# Substitutions in an antibody Fv against target 55

Target 55: MGLVTNLEIRINSIQFVDDERVNVRFQGVDQEGQINLNGYVVATQMEYFQNAGMDPLKELVKQKIVERIEGTGVEEEGAAE

Starting Fv, numbered sequentially along each chain: VH: QVQLQESGAELVRPGASVKLSCKASGYTFTKFPINWVKQRPGQGLEWIGNIVAGNGKTNYNQKFKDKATLTVDKSSNTAYIQLSSPTSEDSAVYYCTRLGRQGLYWGQGTTLTVSA VL: DIQLTQSPALMSASPGEKVTMTCSASSSVNDIYWYQQKPRSSPKPWIYLVSNLASGVPARFSGSGSGTSYSLTISSMEAEDAATYYCQQVYVGLFTFGGGTKLELK

Predicted complex (target, then binder):
């Protein structure tokens, strides 16, 4: 069971940092209080506004955290050997 | 350069259908929402809502939910606002906007006059 | 859900005076923008992300604040600064404008 499954997210701030990127700062704590995460995730404006509302935005943050942890979207290129 | 070109001034009777347009250029239209803002004569700015051009998802100010309908035509890079059952309270300048790094890019505004 | 209250609604200043106007948020925010609007013109970006001047804005302007309290300051009033100033922010995908501060030349 991944640590982000039961992570409670509090959104601390939202900053539009360039023409496309939105930084969403958060704090996350698991239900047992054993994991405490702080930081921000990067979303596009499209992603942010598609997920308007506090609950959808928290889910977007969780998704981005998982992607960062697992390296989703980064594929190992085939080695030329 | 981001440019938002709005349709020309409109004079309509109460209740007549009205649809204003905003043609975007200088950026990838489908990557950004278009916002609409209302300003009555001598009054402040009111956000009506926005539409994510790429998929048509809308977010509305609750005040305008039953007044305004936002749509896009991706093939022409154009956003629209349609106002239901216009009254004199809808007489205003309507701006389309897009959020950028330094704040909102603004169209030139469309003056809508609803008169008997 | 967020409300922005600007104060004062109307003020005047003589050339050379320091001008300060405020924008109060009903909840803590950190992404306040300011716009300048002159009659019969679209608003113009003026200050972004609390304290950064938009392109072309004179150095006599500054922005500051945190939490629920933000301000726009003109260190020395000039005639061209007479305008209405709006604060604005985005909260969870919803935009809110303050009611504006109209600044007149005395």

All structures and outcomes here are computed predictions, and none has been tested by experiment.

## Heavy F32Y and L99T

Q: What is the call on heavy F32Y with L99T: keep, cut or indifferent?

A: Indifferent; predicted binding is about flat. In CDR-H1, Tyr32 adds a hydrogen bond to the target's Asp19 backbone but leaves Glu20. In CDR-H3, Thr99 retains leucine's contacts and also packs against the target's Gln45 and Phe49. Losses elsewhere, including heavy Arg101's bond to Asp19, may offset these gains. The starting design remains the parent.

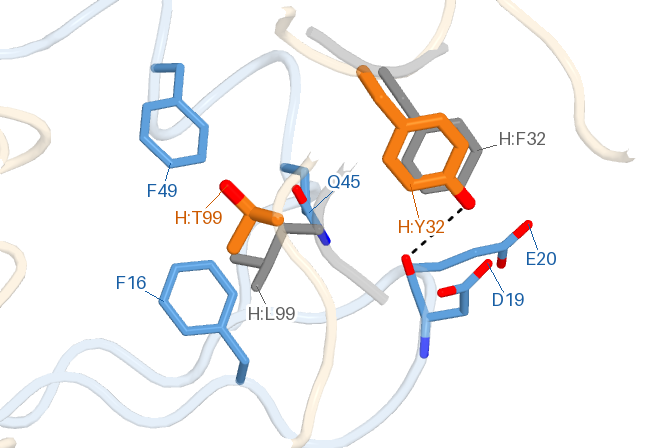
Heavy L99T and F32Y near target Phe16, Asp19, Glu20, Gln45 and Phe49, with old side chains gray, new ones orange and the target blue. These views use one predicted model apiece and draw its polar contacts as dashes; the text follows the consensus of the predictions, so the two can differ.

## Heavy F32L and R101V

Q: In what direction, if any, would heavy F32L with R101V move binding?

A: Downward, in the prediction, so the parent stays. Leu32 no longer reaches the target's Glu20. Val101 still touches Asp18 but loses arginine's backbone hydrogen bond to Asp19. Smaller side chains may cover this acidic loop less well.

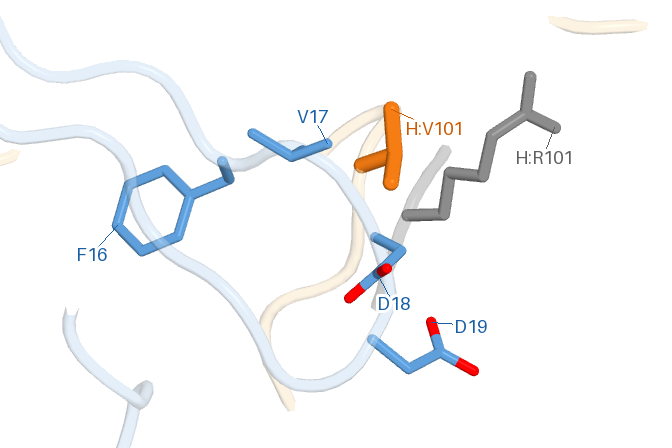
Heavy R101V beside target Phe16 through Asp19.

## Heavy G100K and light G93L

Q: Is heavy G100K with light G93L likely to harm binding?

A: Yes, it is predicted to be very harmful, and both are dropped. In the parent, heavy Gly100 grazes the target's Asp19 and Gln45, while light Gly93 in CDR-L3 bonds through its backbone to Tyr48. The variant has no reliable pose to inspect, but either glycine may sit where a side chain cannot fit.

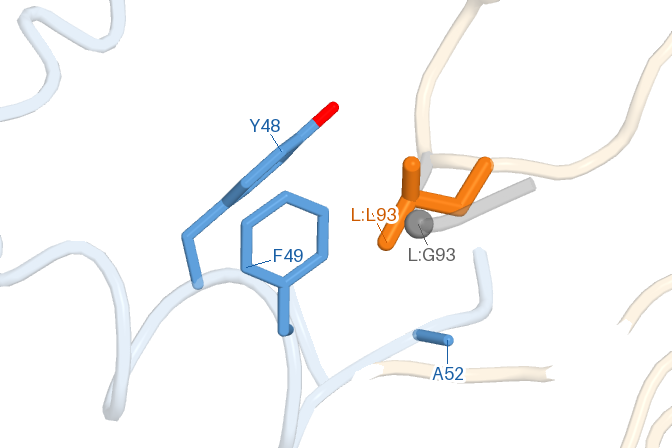
Light G93L with target Tyr48, Phe49 and Ala52.

## Heavy N55T

Q: What would you expect heavy N55T to do to binding strength, if anything?

A: Probably strengthen it, and this variant becomes the parent. Asn55 in CDR-H2 only rests against the target's Gln50. Thr55 keeps that packing and adds a hydrogen bond, suggesting that its short, hydroxyl-bearing side chain is better placed to meet the glutamine.

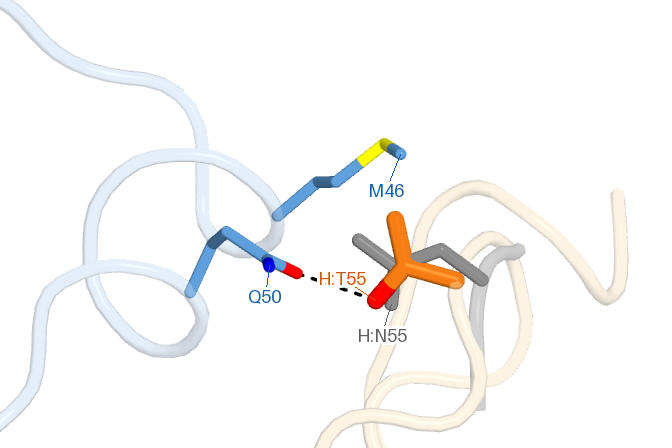
Heavy N55T near target Met46 and Gln50.

## Heavy F32Y and light L94F

Q: Does heavy F32Y with light L94F improve affinity?

A: Yes, predicted affinity improves, and both join the parent. Tyr32 again bonds to the target's Asp19 backbone, while its packing narrows to Gln45. Light Phe94 lies against the target's Ala52, where leucine had no lasting contact. F32Y brought no net gain alongside L99T, which hints at a role for Phe94, but neither substitution is tested alone.

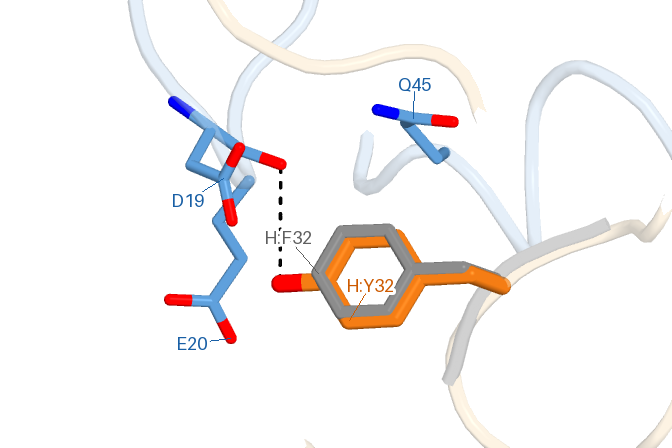
Heavy F32Y with target Asp19, Glu20 and Gln45.

## Heavy N50M and light Y91F

Q: Keep, cut or indifferent on heavy N50M with light Y91F?

A: Cut; predicted binding worsens sharply. Both residues move from glancing contact to packing, Met50 against the target's Phe49 and Phe91 against Met54. However, heavy Asn59 loses its hydrogen bond to the Phe49 backbone. The added hydrophobic contact may come at the expense of a more useful polar one.

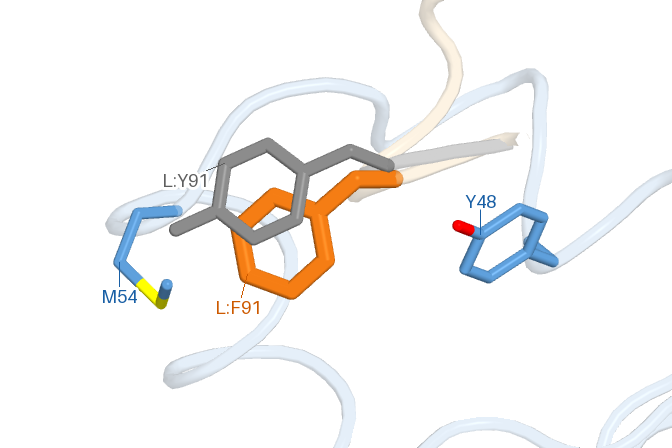
Light Y91F beside target Tyr48 and Met54.

## Heavy G54H and light F94Y

Q: Which way, if any, would heavy G54H with light F94Y move binding?

A: Neither way; predicted binding stays about level, and the parent stands. His54 packs against the target's Met46, which glycine only brushed, and Tyr94 meets Ala52 as phenylalanine did. Light position 94 seems to accept either ring.

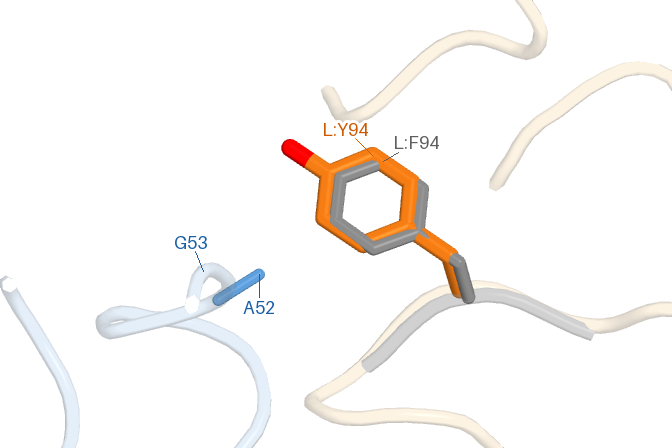
Light F94Y near target Ala52 and Gly53.

## Heavy R101Y and light V29I

Q: Is heavy R101Y with light V29I likely to be harmful?

A: No, it is predicted to be beneficial, and both enter the parent. Tyr101 preserves the packing on the target's Asp18 and the backbone bond to Asp19, and extends to Val17. Light position 29 makes no persistent target contact before or after. The ring's wider coverage is a plausible cause, though an indirect effect of Ile29 cannot be excluded.

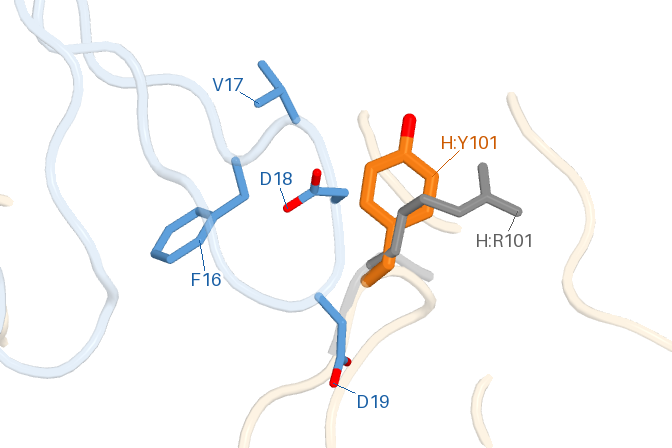
Heavy R101Y alongside target Phe16 through Asp19.

## Light F94R

Q: What effect on binding would you expect from light F94R?

A: Probably a large weakening, so Phe94 stays. Arginine gives up the packing against the target's Ala52 and finds no stable partner. A flexible, charged side chain appears to be a poor replacement for a ring on this small nonpolar patch.

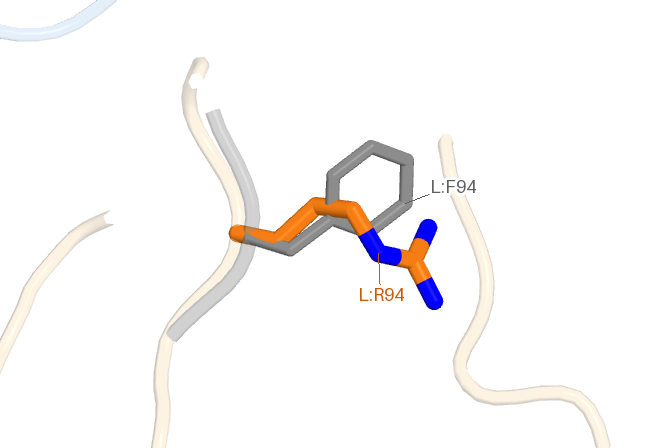
Light F94R, with the old binder laid onto the new pose and no target residue close enough to draw.

## Heavy Y32K and G54R

Q: Could you tell me whether heavy Y32K with G54R improves affinity?

A: No, predicted affinity drops steeply, and the parent is unchanged. Tyr32, which in this parent packs against the target's Glu20 and Gln45, gives way to a lysine that touches Asp19 and Gln45 and bonds to the Asp19 backbone. Arg54 lies against Met46. Neither forms a salt bridge, so the new charges may be poorly compensated.

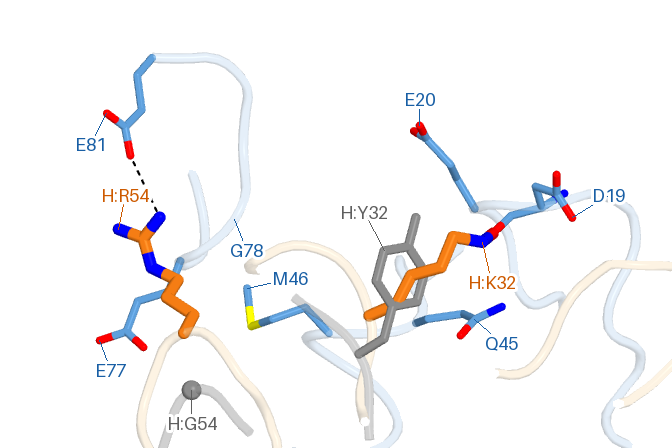
Heavy Y32K and G54R with target residues including Asp19, Glu20, Gln45 and Met46.

## Heavy N59Y

Q: What is the call on heavy N59Y: keep, cut or indifferent?

A: Cut; modelled binding is far worse. Tyr59 packs against the target's Gln50 and Ala52 and bonds to their backbones, but asparagine's bond to the Phe49 backbone is gone. That particular bond, or asparagine's compact size, seems to matter more than the added contacts.

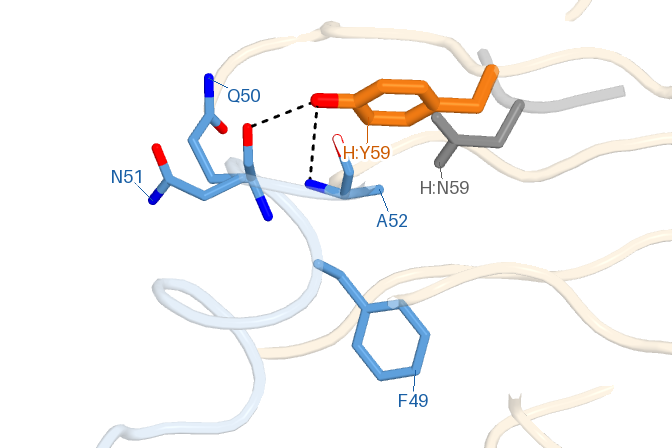
Heavy N59Y beside target Phe49 through Ala52.

## Heavy N59A and light G93L

Q: In what direction would heavy N59A with light G93L move binding, if at all?

A: Far downward in the prediction, so neither is kept. Alanine lacks the amide that bonds to the target's Phe49, and leucine adds bulk where Gly93 meets Tyr48. No trustworthy pose emerges, as in the earlier variant carrying G93L. That casts suspicion on Leu93 without isolating it.

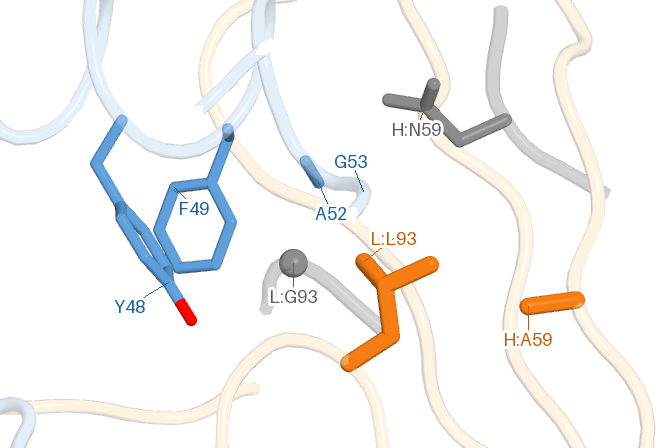
Light G93L and heavy N59A with target Tyr48, Phe49, Ala52 and Gly53.

## Heavy R98K and G100N

Q: Would heavy R98K with G100N be likely to harm binding?

A: No, it is predicted to be roughly neutral, and the parent stays. Lys98 loses arginine's salt bridge to the target's Asp19, while Asn100 packs against that aspartate. Either the bridge contributes little or new packing compensates. Heavy position 100 evidently has room for some side chain.

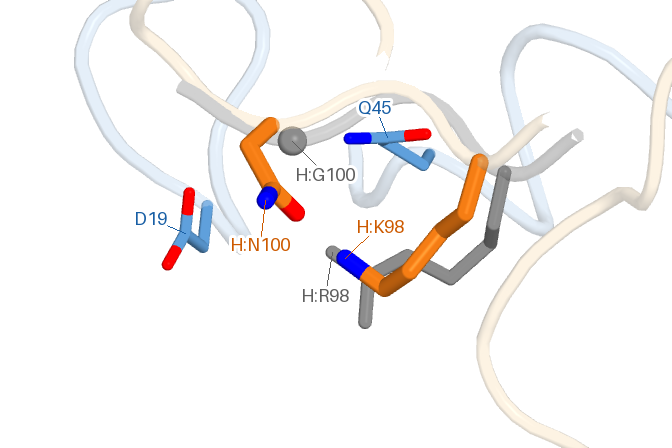
Heavy R98K and G100N near target Asp19 and Gln45.

## Light V90L

Q: What would you expect light V90L to do to binding, if anything?

A: Probably very little, so Val90 remains. Leucine extends the packing from the target's Phe49 to Phe16 and Tyr48, while light Val92 loses touch with Met54. This aromatic patch seems content with either aliphatic side chain.

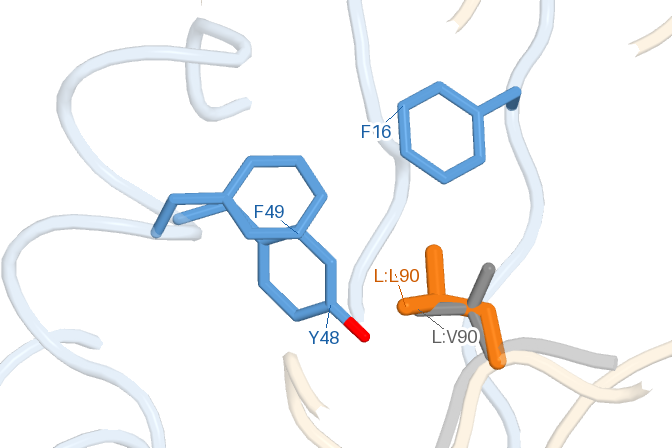
Light V90L with target Phe16, Tyr48 and Phe49.

## Heavy N50T and light D31H

Q: Does affinity improve with heavy N50T and light D31H?

A: No, predicted affinity falls, and both are discarded. Thr50, like asparagine, only skims the target's Phe49. His31 in CDR-L1 packs against Gln15, which aspartate hardly reached. The contacts do not explain the decline.

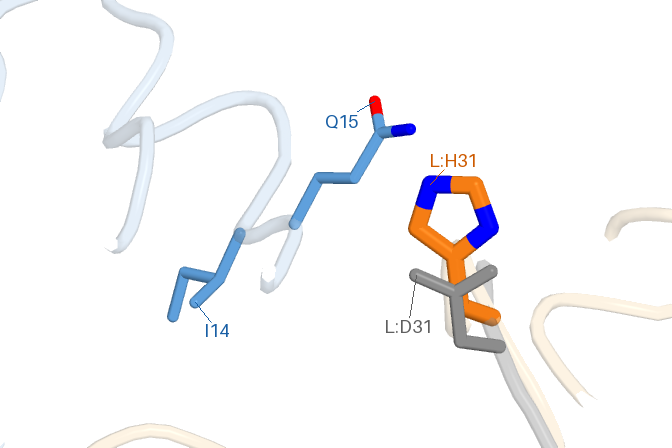
Light D31H beside target Ile14 and Gln15.

## Heavy Y105A and light V92G

Q: Keep, cut or indifferent on heavy Y105A with light V92G?

A: Cut; predicted binding is much worse, with no dependable pose. Heavy Tyr105 only grazes the target's Asp19, but light Val92 packs against Gly53, Met54 and Leu57 and makes backbone bonds to Tyr48 and Gly53. Glycine would remove that side-chain packing and could loosen the loop, although losing Tyr105 may also matter.

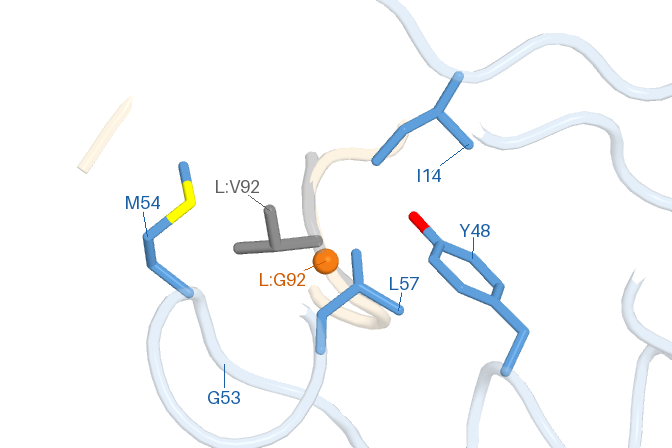
Light V92G near target Tyr48, Gly53, Met54 and Leu57, with the variant laid onto the earlier design's pose.

## The final design

The best design carries heavy F32Y, N55T and R101Y with light V29I and L94F. It is predicted to bind far better than the start, and its interface is modelled with confidence.

Final Fv: VH: QVQLQESGAELVRPGASVKLSCKASGYTFTKYPINWVKQRPGQGLEWIGNIVAGTGKTNYNQKFKDKATLTVDKSSNTAYIQLSSPTSEDSAVYYCTRLGYQGLYWGQGTTLTVSA VL: DIQLTQSPALMSASPGEKVTMTCSASSSINDIYWYQQKPRSSPKPWIYLVSNLASGVPARFSGSGSGTSYSLTISSMEAEDAATYYCQQVYVGFFTFGGGTKLELK

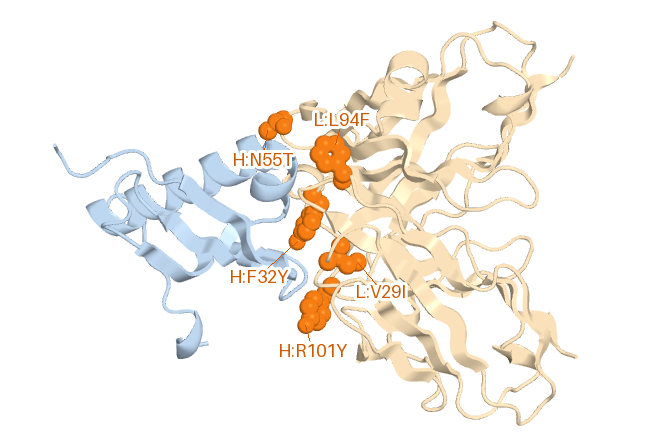
The whole final complex, with the target pale blue, the binder pale orange and side chains that differ from the start as orange spheres.

## What this target wants

The predictions favor nonpolar packing around the target's Phe49, supplied by heavy Pro33, Val52 and Leu99 and light Val90 and Phe95. Compact polar residues suit the neighboring sites: heavy Asn59 bonds to the Phe49 backbone, and heavy Thr55 to Gln50. In CDR-L3, they favor Gly93 at the target's Tyr48, Val92 against Met54 and Leu57, and an aromatic ring at position 94 over Ala52.

Along the target's Val17 to Glu20 loop, the favored designs carry tyrosines at heavy 32 and 101. Heavy Arg98 forms a salt bridge to Asp19, though it may be replaceable.

The clearest things to avoid are arginine at light 94 and tyrosine at heavy 59. Leucine at light 93, glycine at light 92, changes to heavy Asn50 and new positive charges at heavy 32, 54 or 100 are also suspect, but were tested only in pairs. Extra contacts alone do not reliably improve predicted binding, especially when an existing hydrogen bond to the target's backbone is lost.